# Fitting a nanobody to a mixed surface on a DsbA family protein

How does a binder cover greasy side chains when charged ones lie right beside them? This site on a DsbA family protein from Gammaproteobacteria mixes leucine, methionine and phenylalanine with glutamates, which are costly to bury without a polar partner. All structures and binding effects described here are computed predictions, however plausible, and none has been measured.

Target sequence: MSLRIAVSSQDHMQGNPDAIIELVEYGDYQCPYCGEAYPNVKKVQEVLGNKLRFIFRNFPLEAHPNALHAAIAAEVAGDMGKFWEMHDMLYENQNQLDDAHLITFVQKLGLNVKEFEEKFSESKYVERVEKDMEGALRSGLNGTPSFYINGVKYNGSYEASEILAYIENL

Starting nanobody: EVQLVESGGGLVQTGGSLRLSCTASGSFFSGYFAGWYRQVPGTQYELVAGIIWETKLVYEDSVKGRFTISRDNAKNTLYLQMNSLKPEDTGMYYCAGLSKEGYEFSWGQGTQVTVSS

Residues are numbered sequentially along each chain, without an antibody numbering scheme. Of the nanobody's binding loops, CDR1 lies against target F59, L61 and E62, CDR2 meets the helix bearing M133, E134 and L137, and CDR3 reaches H64 and N142. Each design is made from the baseline, the best design so far, and compared with it.

## CDR3 and the target's loops

With F to M at position 105 in CDR3, computed binding goes up. The phenylalanine rests against target L137, L141 and N142. Methionine keeps only N142, but adds a hydrogen bond between their backbones. Binder E104 and W107 also gain hydrogen bonds to N142 and binder L98 meets target F59, although some packing on target L68 and L137 is lost elsewhere. The flexible side chain may let the loop settle differently. This design becomes the baseline.

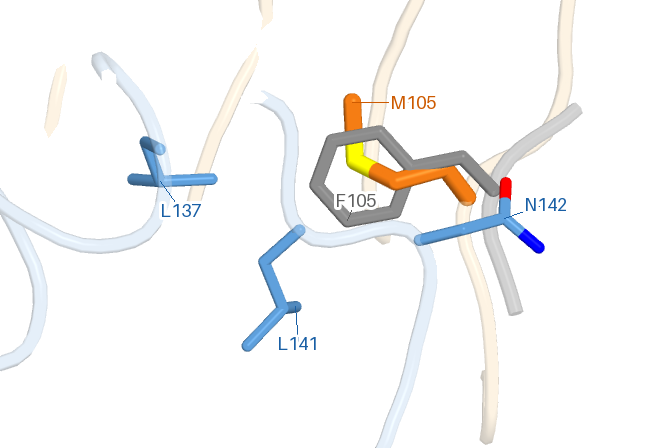
F to M at position 105, with the old side chain in gray, the new one in orange, and target L137, L141 and N142 in blue. The close-ups each come from a single predicted structure, whose polar contacts are dashed; the text counts only contacts that most of the models share.

Changing G to L at position 102 leaves the ranking about the same. Glycine only grazes target L61 and A63, and leucine, despite its bulk, merely brushes A63. Binder Y103 gains packing on target L61 while binder E104 loses its hydrogen bond to N142, perhaps an even trade. Glycine stays.

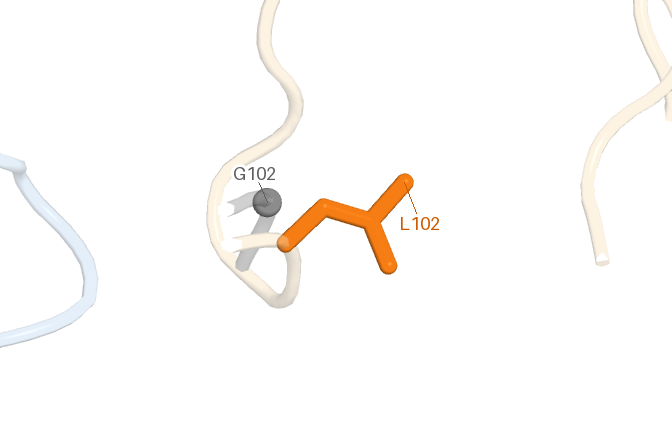
G to L at position 102, with no target residue near enough to be drawn.

## The acidic helix and the loop around target E62

The next design combines K to R at position 56 in CDR2 with S to G at position 99 in CDR3, and it ranks better. Lysine forms a salt bridge with target E134. Arginine, with its broad charged tip, bridges both E130 and E134 and lies against E130. Binder W53 also picks up target L68 and V126. Position 99 has no lasting contact either way, so arginine is the likelier contributor, though glycine could alter the loop's shape. Both mutations are carried forward.

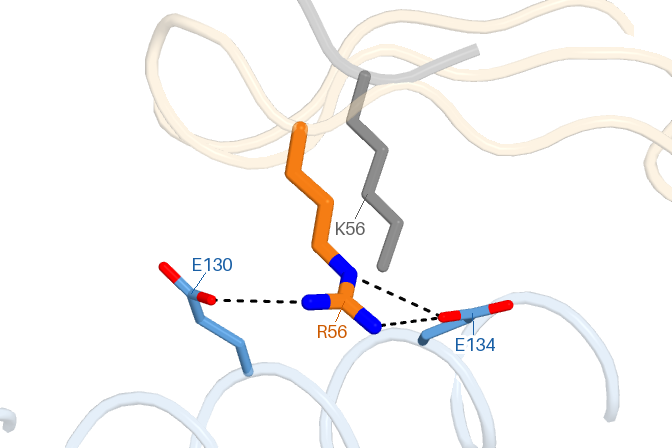
K to R at position 56, beside target E130 and E134.

For K to R at position 100 together with Y to N at position 103, the predicted effect is negative. Arginine preserves lysine's packing against target E62 and its backbone hydrogen bond with A63. Asparagine gives up the tyrosine's contact with target A63 and H64 and only skims its surroundings. That loss is a plausible cause, but the pair does not isolate it. Neither mutation is kept.

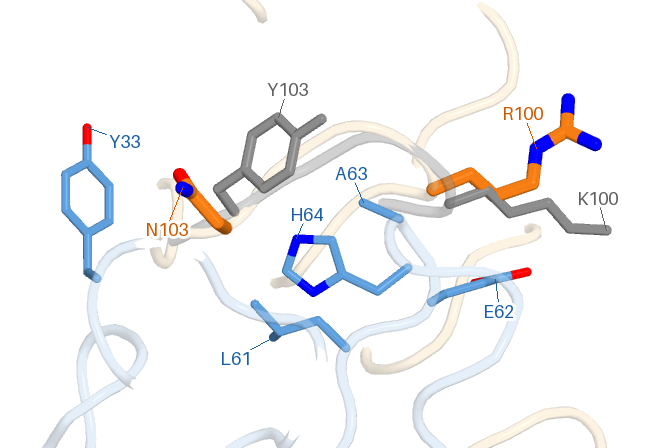
Y to N at position 103 and K to R at position 100, with target Y33, L61, E62, A63 and H64.

On its own, K to Y at position 100 sends computed binding sharply down. Tyrosine hardly reaches target E62 and A63, so the packing and backbone hydrogen bond disappear. Binder Y103 gains a hydrogen bond to target H64 but leaves A63. Since lysine and arginine both hold the original contacts, a flexible, positive side chain seems to suit this acidic neighborhood. Lysine remains.

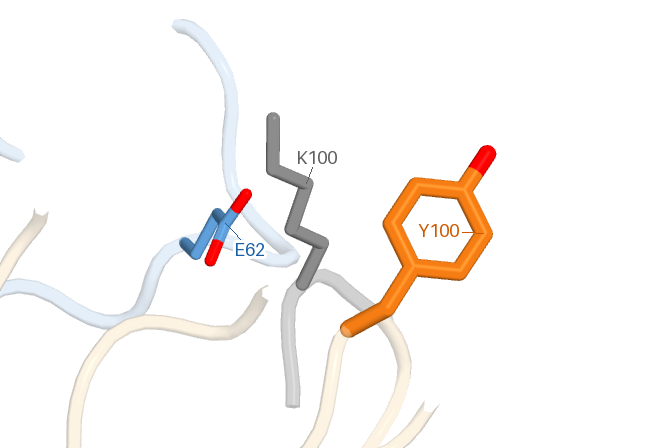
K to Y at position 100, near target E62.

## The hydrophobic patch and its polar rim

A design with F to L at position 33 in CDR1 and Y to W at position 103 is expected to be a weaker binder. Leucine touches target F59 in place of L137. Tryptophan keeps target H64 and spreads onto target C31, P32 and Y33, but lets go of A63. Contact with target M133 passes from binder Y32 to I52. These exchanges do not clearly explain the decline, and the baseline stands.

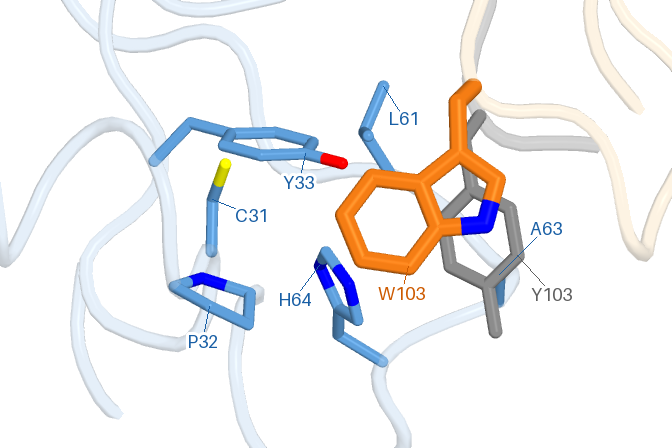
Y to W at position 103, among target C31, P32, Y33, L61, A63 and H64.

Pairing W to L at position 53 in CDR2 with Y to E at position 103 has a positive predicted effect. Leucine retains the tryptophan's contacts with target L68, E130 and M133, dropping V126. Binder Y32 now reaches target L68, and binder I52 reaches M133, possibly because the smaller neighbor makes room. Glutamate replaces the tyrosine's packing on target A63 and H64 with a hydrogen bond to H64. Either mutation could be responsible, and both enter the baseline.

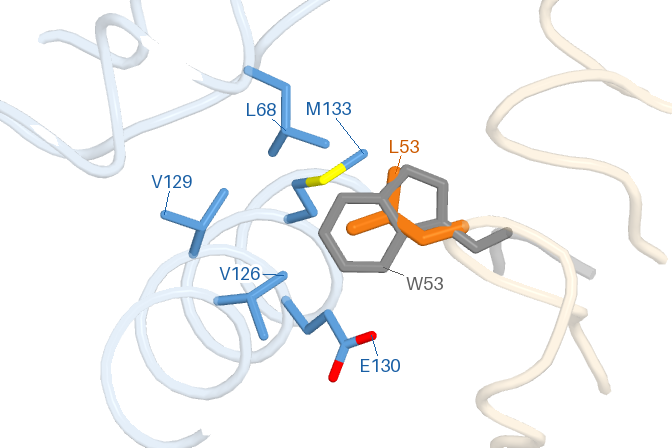
W to L at position 53, facing target L68, V126, V129, E130 and M133.

Mutating E to R at position 104 in CDR3 leaves computed binding essentially unchanged. Both side chains only brush target N142 and G143, with arginine also grazing Y158. So loose a contact probably explains why the charge can be reversed. Glutamate is retained.

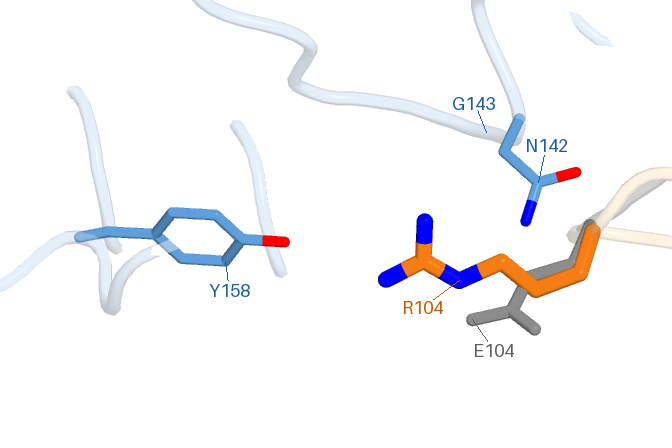
E to R at position 104, with target N142, G143 and Y158.

## CDR2 along the helix

With I to E at position 52 and R to L at position 56, the design ranks far worse. It cannot be placed reliably on the target, so its contacts are unknown. In the baseline, isoleucine covers target M133, E134 and L137, while arginine pairs with E130 and E134. Adding an acid and removing a positive charge probably suits this acidic helix poorly. Both mutations are dropped.

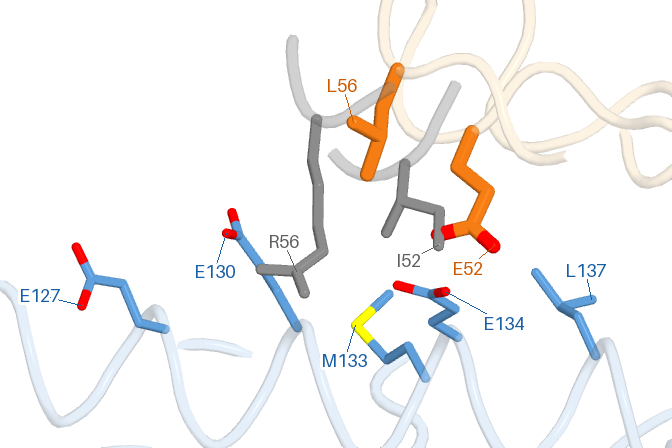
I to E at position 52 and R to L at position 56, with target E127, E130, M133, E134 and L137.

Combining V to N at position 58 with E to L at position 101 in CDR3 makes computed binding fall steeply. Again, no trustworthy binding arrangement emerges. Valine originally leans on target E134, and the glutamate scarcely meets A63, which says little about the size of the loss or its source. The baseline is unchanged.

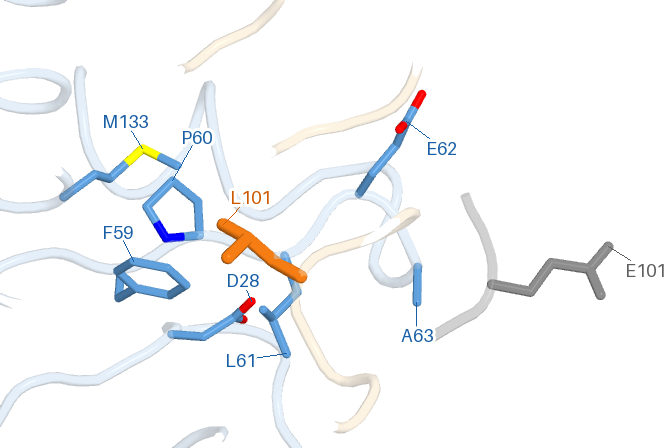
E to L at position 101, overlaid on the earlier design's pose, near target F59, P60, L61, E62 and A63.

## Between target F59 and L137

The single mutation F to A at position 33 is expected to give a stronger binder. Phenylalanine contacts target L137, whereas the much smaller alanine touches both F59 and L137, suggesting that removing the ring lets CDR1 sit closer. Binder S30 now lies against target E62 and hydrogen bonds to it, and binder I52 adds target E130. In exchange, binder Y32 loses target P60, M133 and its backbone hydrogen bond to E62. Alanine joins the baseline.

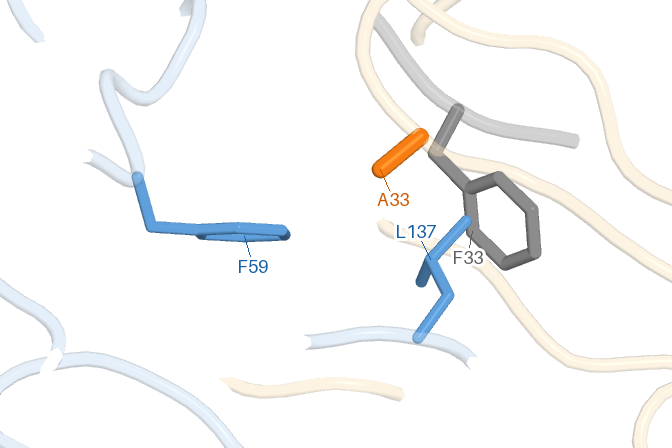
F to A at position 33, beside target F59 and L137.

For V to I at position 58 in CDR2, the predicted effect is neutral. Both branched side chains rest on target E134, so the extra carbon finds no new partner, while binder Y32 slips off target L68. Valine stays.

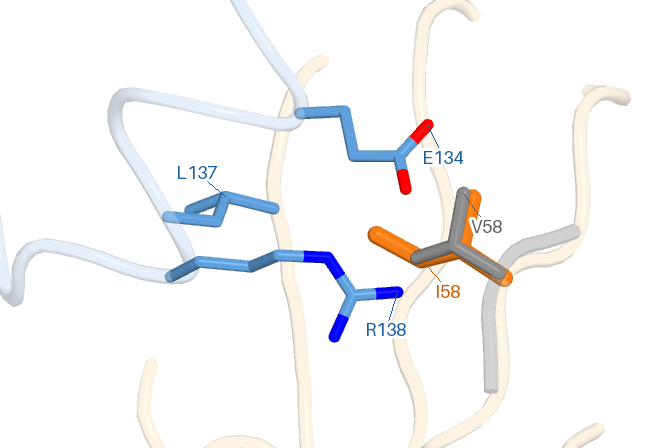
V to I at position 58, with target E134, L137 and R138.

Introducing A to T at position 33 alongside R to S at position 56 has a strongly negative predicted effect. Threonine keeps target L137 but loses F59. Serine hydrogen bonds to target E130 but cannot replace arginine's salt bridges. Binder S30 also leaves target E62, although binder Y32 regains its backbone bond there. Lost charge pairing and a shifted CDR1 may both matter, and neither mutation is adopted.

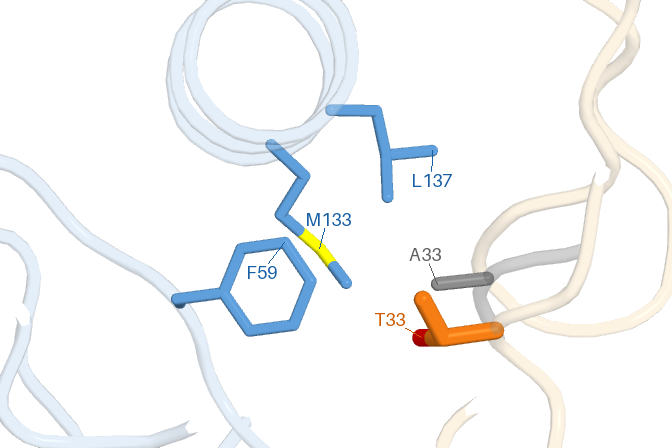
A to T at position 33, near target F59, M133 and L137.

## Around target L68 and H64

Changing L to D at position 53 is expected to make a much weaker binder. Leucine's packing against target L68, E130 and M133 vanishes, leaving a negative charge close to E130. Binder S30 and Y32 also lose contact with target E62. Tryptophan and leucine both cover this patch, so the penalty likely combines lost nonpolar contact with repulsion. Leucine is kept.

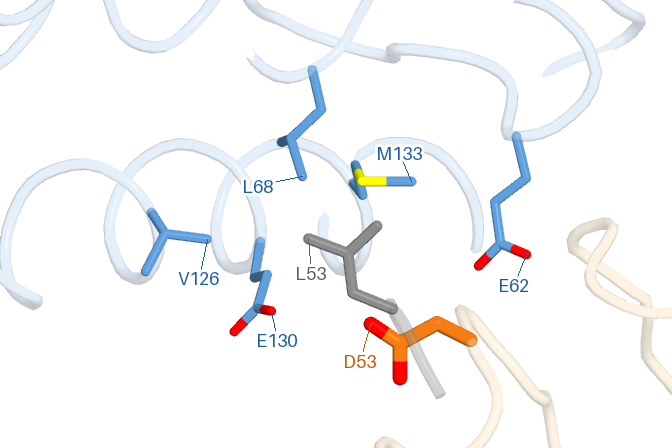
L to D at position 53, with target E62, L68, V126, E130 and M133.

A design carrying Y to L at position 32 in CDR1 and E to N at position 103 ranks much worse. Leucine holds target L61 and E62 but misses L68. Asparagine gives up the glutamate's contacts with target L61 and H64, instead touching target Y33 and forming a backbone hydrogen bond with T144. Target E62 also loses its hydrogen bond from binder S30 and its salt bridge with binder K100. The new contacts apparently fail to compensate, though neither mutation can be singled out. Both are discarded.

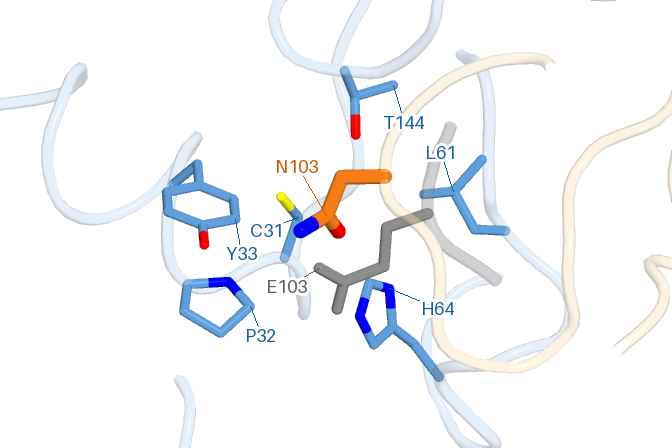
E to N at position 103, among target C31, P32, Y33, L61, H64 and T144.

## The whole interface

The best design ranks far better than the start and has a confidently predicted interface. It carries A33, L53, R56, G99, E103 and M105.

Final nanobody: EVQLVESGGGLVQTGGSLRLSCTASGSFFSGYAAGWYRQVPGTQYELVAGIILETRLVYEDSVKGRFTISRDNAKNTLYLQMNSLKPEDTGMYYCAGLGKEGEEMSWGQGTQVTVSS

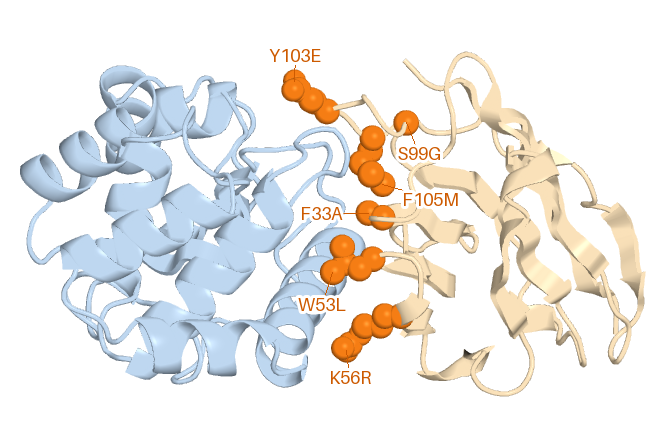
The final complex, with the target in pale blue, the binder in pale orange, and side chains that differ from the start as orange spheres.

The predictions favor nonpolar cover for target L68, M133 and L137, flanked by positive charges facing the glutamates. On the binder, that means hydrophobic side chains at 52 and 53, arginine at 56 for target E130 and E134, and lysine at 100 beside target E62. Alanine at 33 and methionine at 105 have the clearest support, since each improves computed binding alone. Tyrosine at 32, reaching target L68, and glutamate at 103, bonding to target H64, are favored only through paired mutations.

The predictions argue against acids at binder 52 or 53, tyrosine at 100, asparagine at 103 and loss of the charge at 56, although only the penalties at 53 and 100 are isolated. Position 58 accepts valine or isoleucine, and the loosely engaged positions 102 and 104 gain nothing from the substitutions tried.